Designing a minibinder against a 4Fe4S-binding SPASM domain-containing protein

How do we grip a helical surface made largely of alanine, valine and leucine? Those side chains offer no hydrogen bonds, so a binder must match their shape while accommodating the aromatic and charged groups nearby. That is the problem posed by our target, a 4Fe4S-binding SPASM domain-containing protein from Planctomycetia.

Here is the target: MAVGEHRDCFGTMYPDNLHLKVGRTNRGKVFSVQMQRTAAMMPAERKITVDTEQWDQCTACPEFNSCYKLCVAKVALESVVATA

And here is our starting minibinder, 70 residues long: GKRVRVIVTVYFDNDDDDPVQVERIADYPSNKREVYKEGNNLYIYVDDKLIETIYFDFPATVYVEIIPED

A model of the two together, with the target as the first chain:
Amino acid sequence: MAVGEHRDCFGTMYPDNLHLKVGRTNRGKVFSVQMQRTAAMMPAERKITVDTEQWDQCTACPEFNSCYKLCVAKVALESVVATA
Amino acid sequence: GKRVRVIVTVYFDNDDDDPVQVERIADYPSNKREVYKEGNNLYIYVDDKLIETIYFDFPATVYVEIIPED
């Protein structure tokens, strides 16, 4: 079995922040984001849920530090370039 | 909007000083967007109004640089 330096799941703990869909659960490996509009003129509410088994796997992974830094970096970058 | 290069650098608050850096060229909206990380939270402002707070389970330092593309 060929194994790369990173697992296929590397950097995927959060869903793609550029493509979050209102009214759906947007799934990352560990964190799922649900955005719901409670009123037409209000911002959509964000609810984040954690798959604790996946979190435990990730924190035990030798690549955790690099992986989570990438996850944070991707969320931050995507938040900057998101359309208003 | 205009084309910008967005560069994000992330450090952990551990003894390991290995930053991760990502970049993307994108159309930047005319609205003022600011992204700040303090403690476990990433704060996103549009036109000086907080629109989103994202919680992370580990504190990290996040540095954001936005460079216009000519």

Nothing here has been assayed; all structures and effects on binding are a model's predictions.

The binder lays a sheet across the target's helical surface. Its Val6, Val8, Val10, Val20 and Val22 cover a stretch from target Lys69 to Val81, while its Phe12, Phe56 and Phe58 gather around target Tyr68. A script chooses the binder's mutations, and we compare each mutant with its parent, the best design so far.

1. We begin with p.Asp57Pro + p.Ala60Gln, which is predicted to be harmless but no improvement. In this loop, Pro57 adds packing against target Phe31 and Tyr68, and Gln60 reaches target Val72. The backbone hydrogen bond to target Tyr68 passes from binder position 57 to Phe58. The new contacts bring no net benefit, so we keep the starting design.

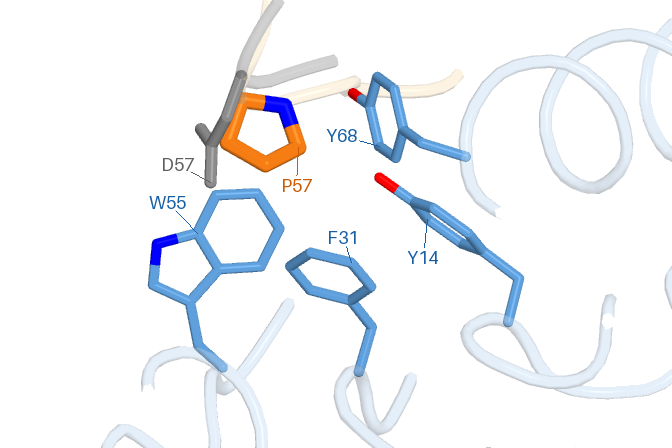
Here is p.Asp57Pro, with the old side chain gray, the new one orange, and target Phe31, Trp55 and Tyr68 blue. Dashes in these pictures mark polar contacts in a single prediction; the text goes by what most predictions agree on, which may be fewer bonds.

2. The mutant p.Ala26Ile + p.Asp48Gly ranks far worse, and the model cannot place it reliably. Ala26, on the binder's second strand, normally rests against target Val81, while Asp48 lies in a loop without lasting target contact. Isoleucine may crowd the interface, or glycine may loosen the fold.

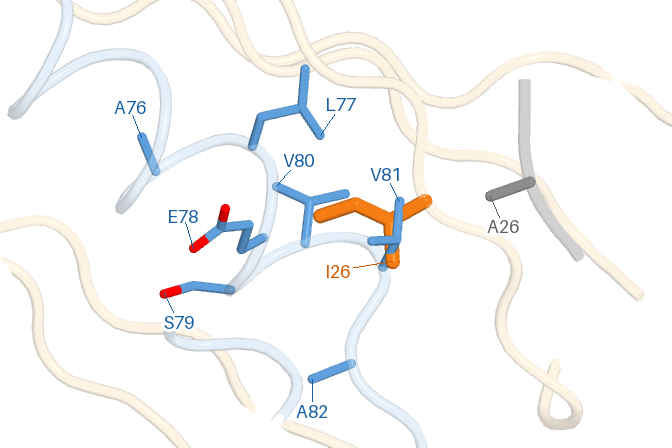
Overlaid on the parent's pose, p.Ala26Ile appears with target Leu77, Val80 and Val81.

3. With p.Tyr28Lys + p.Arg33Tyr, the modelled interface deteriorates sharply, leaving no trustworthy pose. The parent's Tyr28 only grazes target Val80, but its Arg33, on the third strand, hydrogen-bonds to the backbone of target Ser79, Val80 and Ala82. Arginine suits the exposed carbonyls at a helix end, and tyrosine probably cannot bridge them.

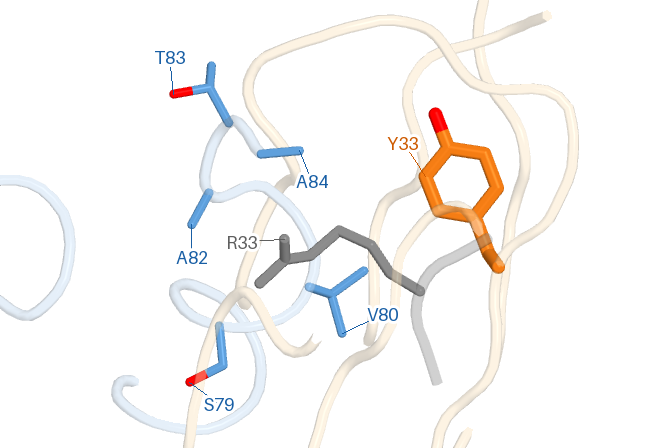
We see p.Arg33Tyr on the parent's pose, beside target Ser79, Val80 and Ala82.

4. Next, p.Arg33Tyr + p.Phe58Tyr is expected to reduce affinity greatly. Its placement is again uncertain. Binder Phe58 normally sits among target Trp55, Phe64 and Tyr68, where a hydroxyl could be awkward, but the recurring loss of arginine is the simpler suspect.

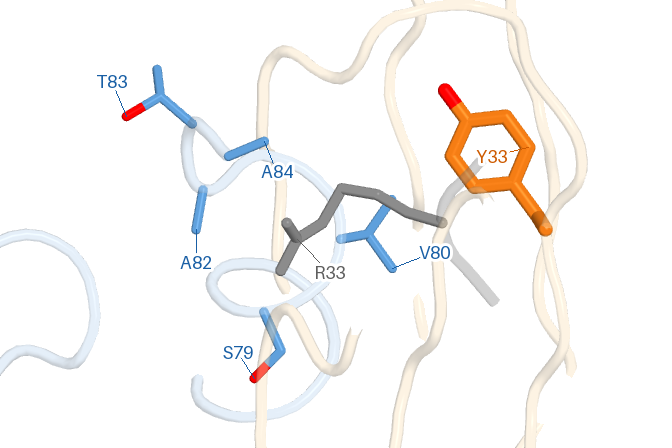
Target Ser79, Val80 and Ala82 accompany p.Arg33Tyr, superimposed on the parent's pose.

5. The pair p.Lys49Arg + p.Asp57Pro ranks better and becomes the parent. Binder position 49 makes no persistent contact either way. Pro57 gives up the aspartate's backbone bond to target Tyr68, keeps target Trp55 and adds Phe31, while binder Tyr55 gains packing against target Phe31 and Ile48. Proline's nonpolar ring plausibly suits this aromatic patch, but it brought no gain alongside Gln60, so we cannot credit it alone.

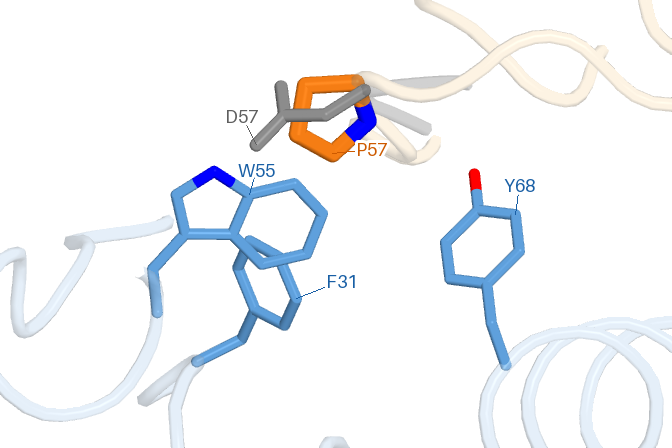
This view shows p.Asp57Pro with target Phe31, Trp55 and Tyr68.

6. Now p.Arg33Trp + p.Lys37Ile is predicted to be very harmful, and no dependable pose emerges. Binder Lys37 only brushes target Tyr68, whereas Arg33 bonds to the backbone of target Ser79 and Ala82. A bulky indole presumably cannot reproduce those bonds.

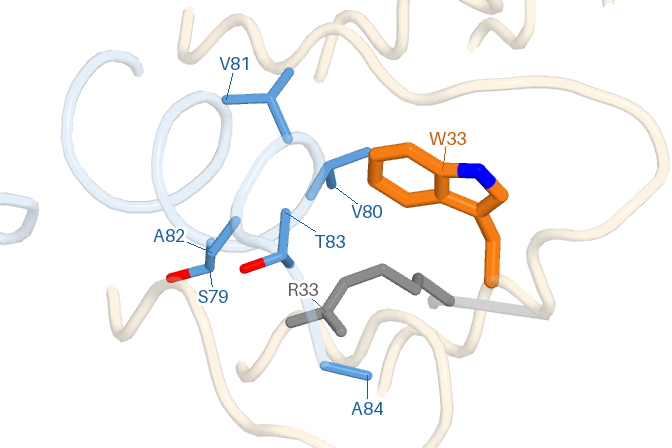
On the parent's pose, p.Arg33Trp is drawn near target Ser79, Val80 and Ala82.

7. The mutant p.Arg33Tyr + p.Ile54Tyr ranks far worse. On the fifth strand, Tyr54 retains the isoleucine's packing against target Tyr14 and Val75 and adds hydrogen bonds to target Asn17 and Arg46. Tyr33 still touches target Val80, but the bonds to the helix end disappear, and the gains apparently cannot compensate.

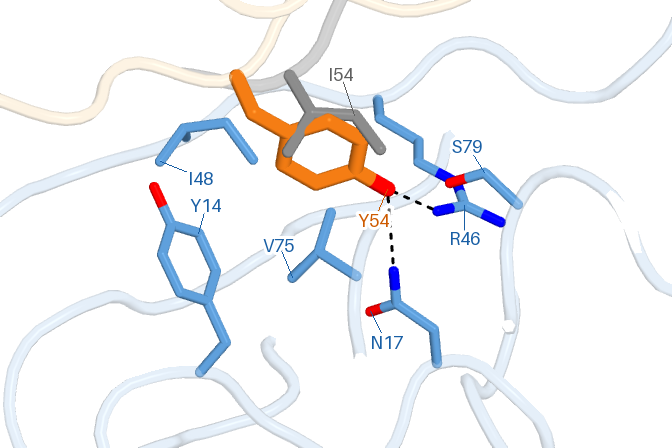
Here p.Ile54Tyr sits among target Tyr14, Asn17, Arg46 and Val75.

8. With p.Glu23Asn + p.Pro59Thr, the modelled interface deteriorates. Both original residues are marginal, skimming target Leu77 and Tyr68 respectively. Yet binder Ile54 loses its packing with target Tyr14, and binder Tyr55 with target Phe31 and Ile48. Perhaps Pro59 shapes the loop that positions them.

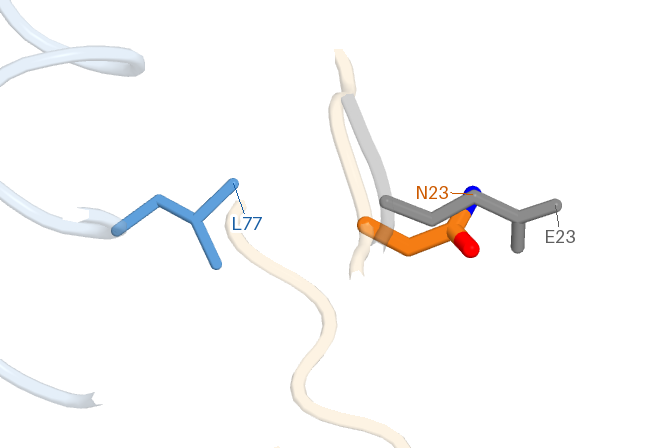
The mutation p.Glu23Asn is shown beside target Leu77.

9. We expect p.Val20Ile + p.Tyr55Arg to reduce affinity. Ile20 meets target Lys69 and Leu70 just as valine does. Arg55, however, loses the tyrosine's packing against target Phe31, Ile48 and Val50, and its backbone bond to target Tyr14. That greasy patch probably prefers a ring to a charge.

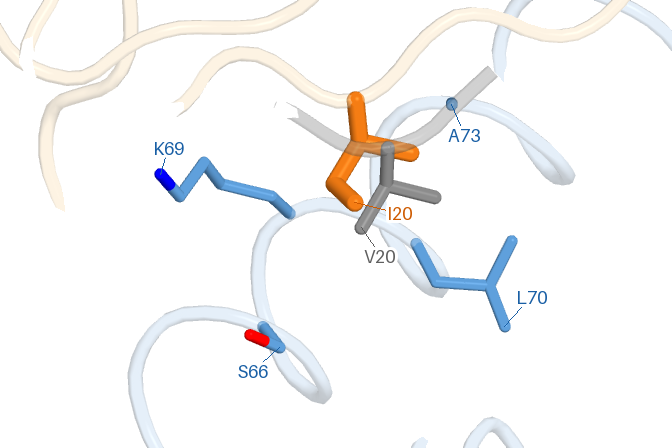
Target Lys69, Leu70 and Ala73 appear around p.Val20Ile.

10. The loop pair p.Phe56Pro + p.Phe58Tyr ranks worse. Tyr58 preserves the contacts at its position, which directs suspicion to Pro56. The parent's Phe56 lies against target Tyr14, Tyr68, Cys71, Val72 and Val75, with a backbone bond to that Tyr68. Proline, smaller and lacking an amide hydrogen, manages only glancing contact.

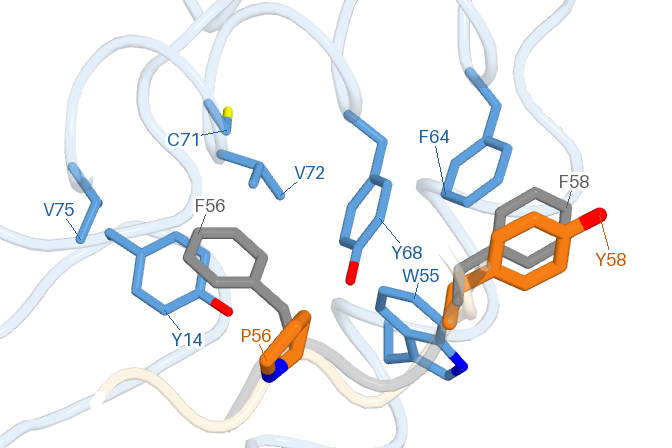
We see p.Phe56Pro + p.Phe58Tyr with target Tyr14, Trp55, Phe64 and Tyr68.

11. For p.Glu23Val + p.Arg33Gln, the expected reduction in affinity is large, and the binding geometry is unresolved. Binder Glu23 hardly meets the target, so Arg33 again looks responsible. Glutamine can donate hydrogen bonds, but it lacks arginine's reach and charge.

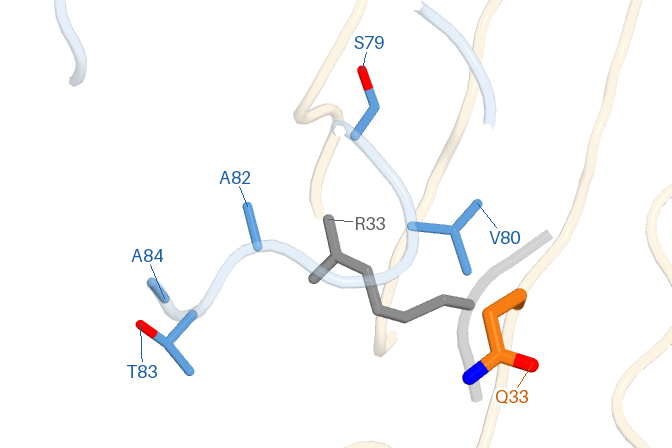
This is p.Arg33Gln with target Ser79, Val80 and Ala82.

12. The mutant p.Asp18Gln + p.Arg33Val ranks far worse and cannot be placed with confidence. Valine's side chain cannot hydrogen-bond to the helix end. Changing loop residue Asp18, which makes a backbone bond to target Lys69, may contribute too.

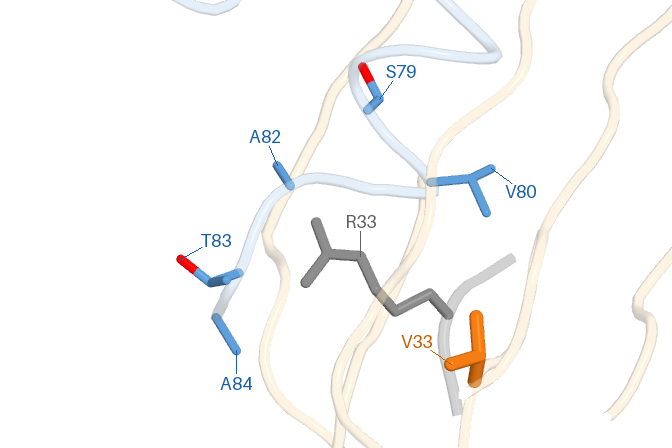
Laid onto the parent's pose, p.Arg33Val appears beside target Ser79, Val80 and Ala82.

13. Next, p.Phe56Pro + p.Pro57Asp is predicted to be harmful. Pro56 loses the phenylalanine's broad packing, while Asp57 leaves target Phe31 and scarcely reaches target Trp55. Binder Phe58 also loses its backbone bond to target Tyr68. Proline's exact place in this loop seems to matter.

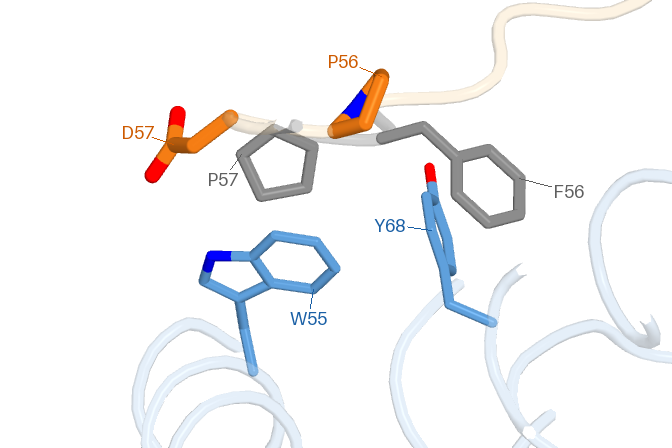
With the old binder laid onto the new pose, p.Phe56Pro + p.Pro57Asp is drawn by target Trp55 and Tyr68.

14. Under p.Phe12Leu + p.Leu42Val, the modelled interface deteriorates. Leu12 keeps the ring's partners, target Asn65, Tyr68 and Lys69. On the fourth strand, the shorter Val42 no longer reaches target Ala76, and binder Val35 loses that contact too. A small target residue may need a longer partner here.

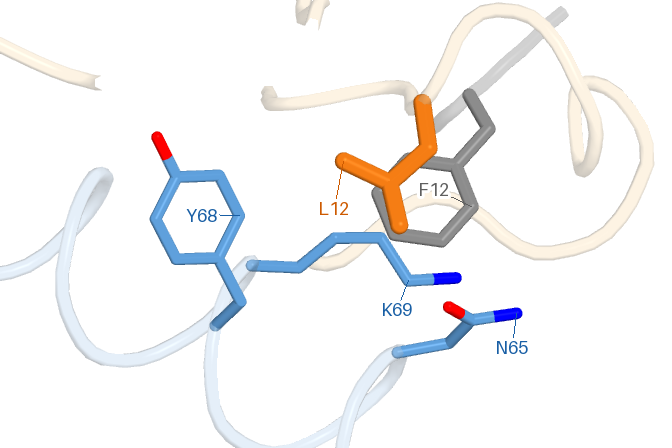
Here is p.Phe12Leu against target Asn65, Tyr68 and Lys69.

15. The pair p.Leu42His + p.Pro57Leu ranks far worse. Leu57 keeps the proline's partners and adds a backbone bond to target Tyr68. The more polar His42 loses target Ala76, and binder Arg33 loses its bond to target Ser79. Both losses also accompany Val42, making position 42 the likelier cause.

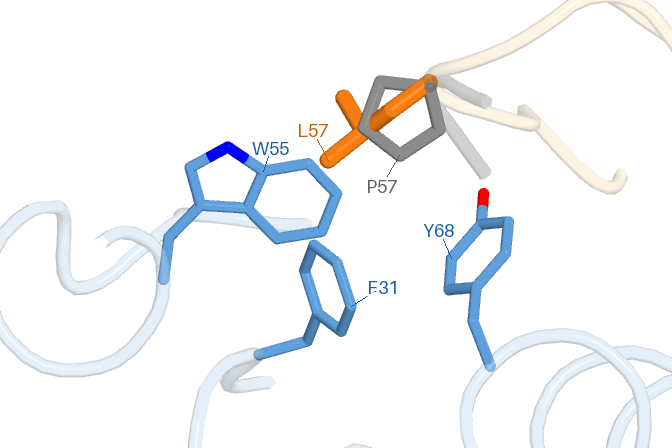
Target Phe31, Trp55 and Tyr68 frame p.Pro57Leu.

16. The mutant p.Ile51Val + p.Glu52Asp is expected to enhance affinity, and it becomes the parent. Both fifth-strand side chains get shorter. Position 51 still has no stable target contact, while Asp52 keeps the salt bridge to target Arg46 without the glutamate's packing. These contacts do not explain the gain.

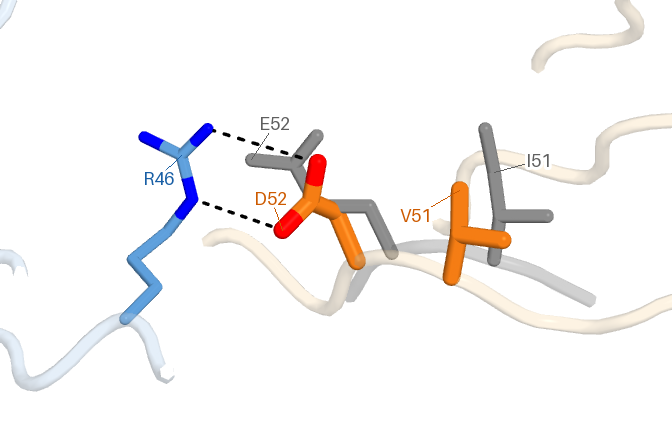
We see p.Ile51Val + p.Glu52Asp with target Arg46.

17. Now p.Phe12Gln + p.Lys37Met is predicted to be very harmful, leaving the pose in doubt. Binder Lys37 is peripheral, whereas Phe12 nestles against target Asn65, Tyr68 and Lys69. A polar amide is probably a poor substitute for that ring.

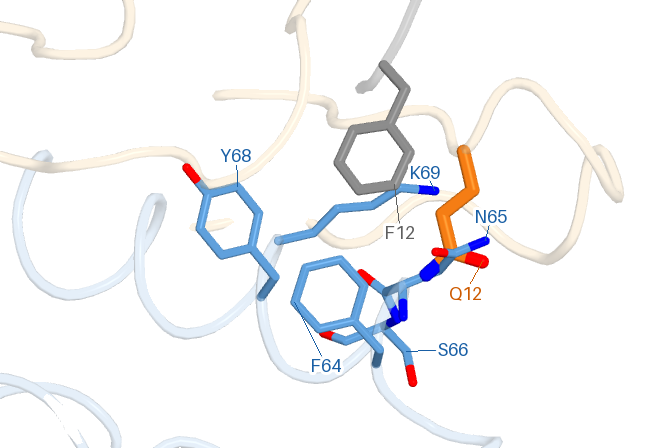
Superimposed on the parent's pose, p.Phe12Gln lies near target Asn65, Tyr68 and Lys69.

18. With p.Tyr55Glu + p.Ala60Gln, the modelled interface deteriorates severely. Gln60 gains a hydrogen bond to target Tyr68, but Glu55 all but leaves the tyrosine's hydrophobic patch. Binder Arg33 also shifts its bonding from target Ser79 and Ala82 to Thr83. Neither charge appears to suit position 55.

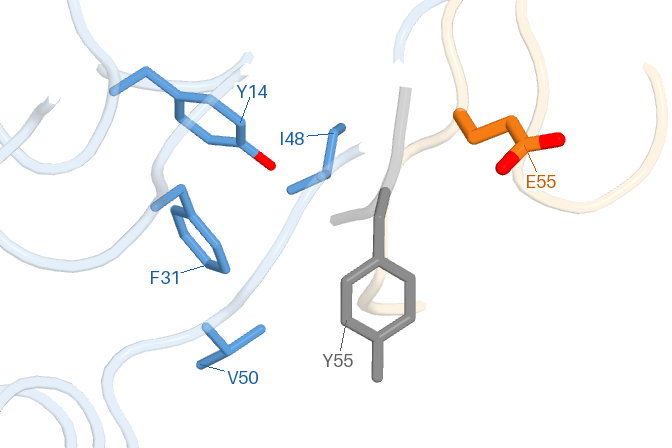
This view places p.Tyr55Glu among target Tyr14, Phe31, Ile48 and Val50.

19. The mutant p.Phe12Tyr + p.Ile54Arg ranks far worse. Tyr12 retains its packing and adds a bond to the backbone of target Asn65. Arg54 loses target Tyr14 and Ile48 and brings positive charge close to target Arg46, so repulsion and lost packing are plausible causes.

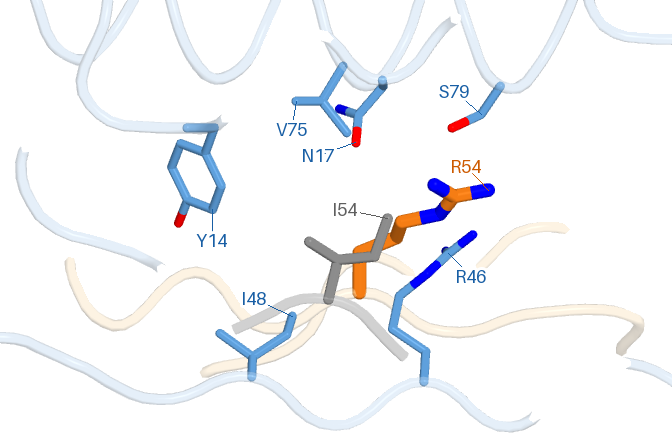
Here p.Ile54Arg is drawn with target Tyr14, Arg46, Ile48 and Val75.

Our best design is therefore mutant 16, carrying p.Lys49Arg + p.Ile51Val + p.Glu52Asp + p.Asp57Pro. It ranks far better than the start, and its interface is predicted with confidence.

Its sequence is: GKRVRVIVTVYFDNDDDDPVQVERIADYPSNKREVYKEGNNLYIYVDDRLVDTIYFPFPATVYVEIIPED

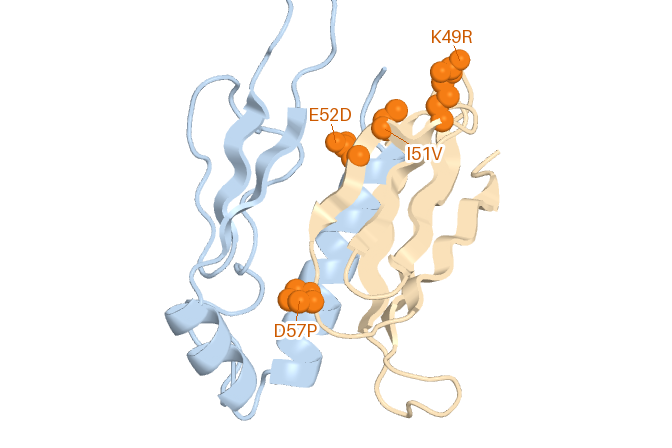
The final complex shows the target in pale blue, the binder in pale orange and the changed side chains as orange spheres.

So what does this target want? Because the mutations come in pairs, individual preferences remain inferences. The predictions favor a valine-rich sheet along the helix, with binder Leu42 reaching target Ala76 and binder Arg33 bonding to the backbone at the helix end. They favor an acid at binder position 52 opposite target Arg46, with nonpolar Ile54 nearby. They also favor rings: Tyr55 on the patch of target Phe31, Ile48 and Val50; Phe12, Phe56 and Phe58 around target Tyr68; and Pro57 against target Phe31 and Trp55.

On the binder, the predictions argue against replacing Arg33, putting charge at 54 or 55, moving proline to 56, or using a shorter or polar residue at 42. Even the lightly engaged Ala26 and Pro59 deserve caution, and an extra hydrogen bond is no assurance of better predicted binding when established contacts are lost.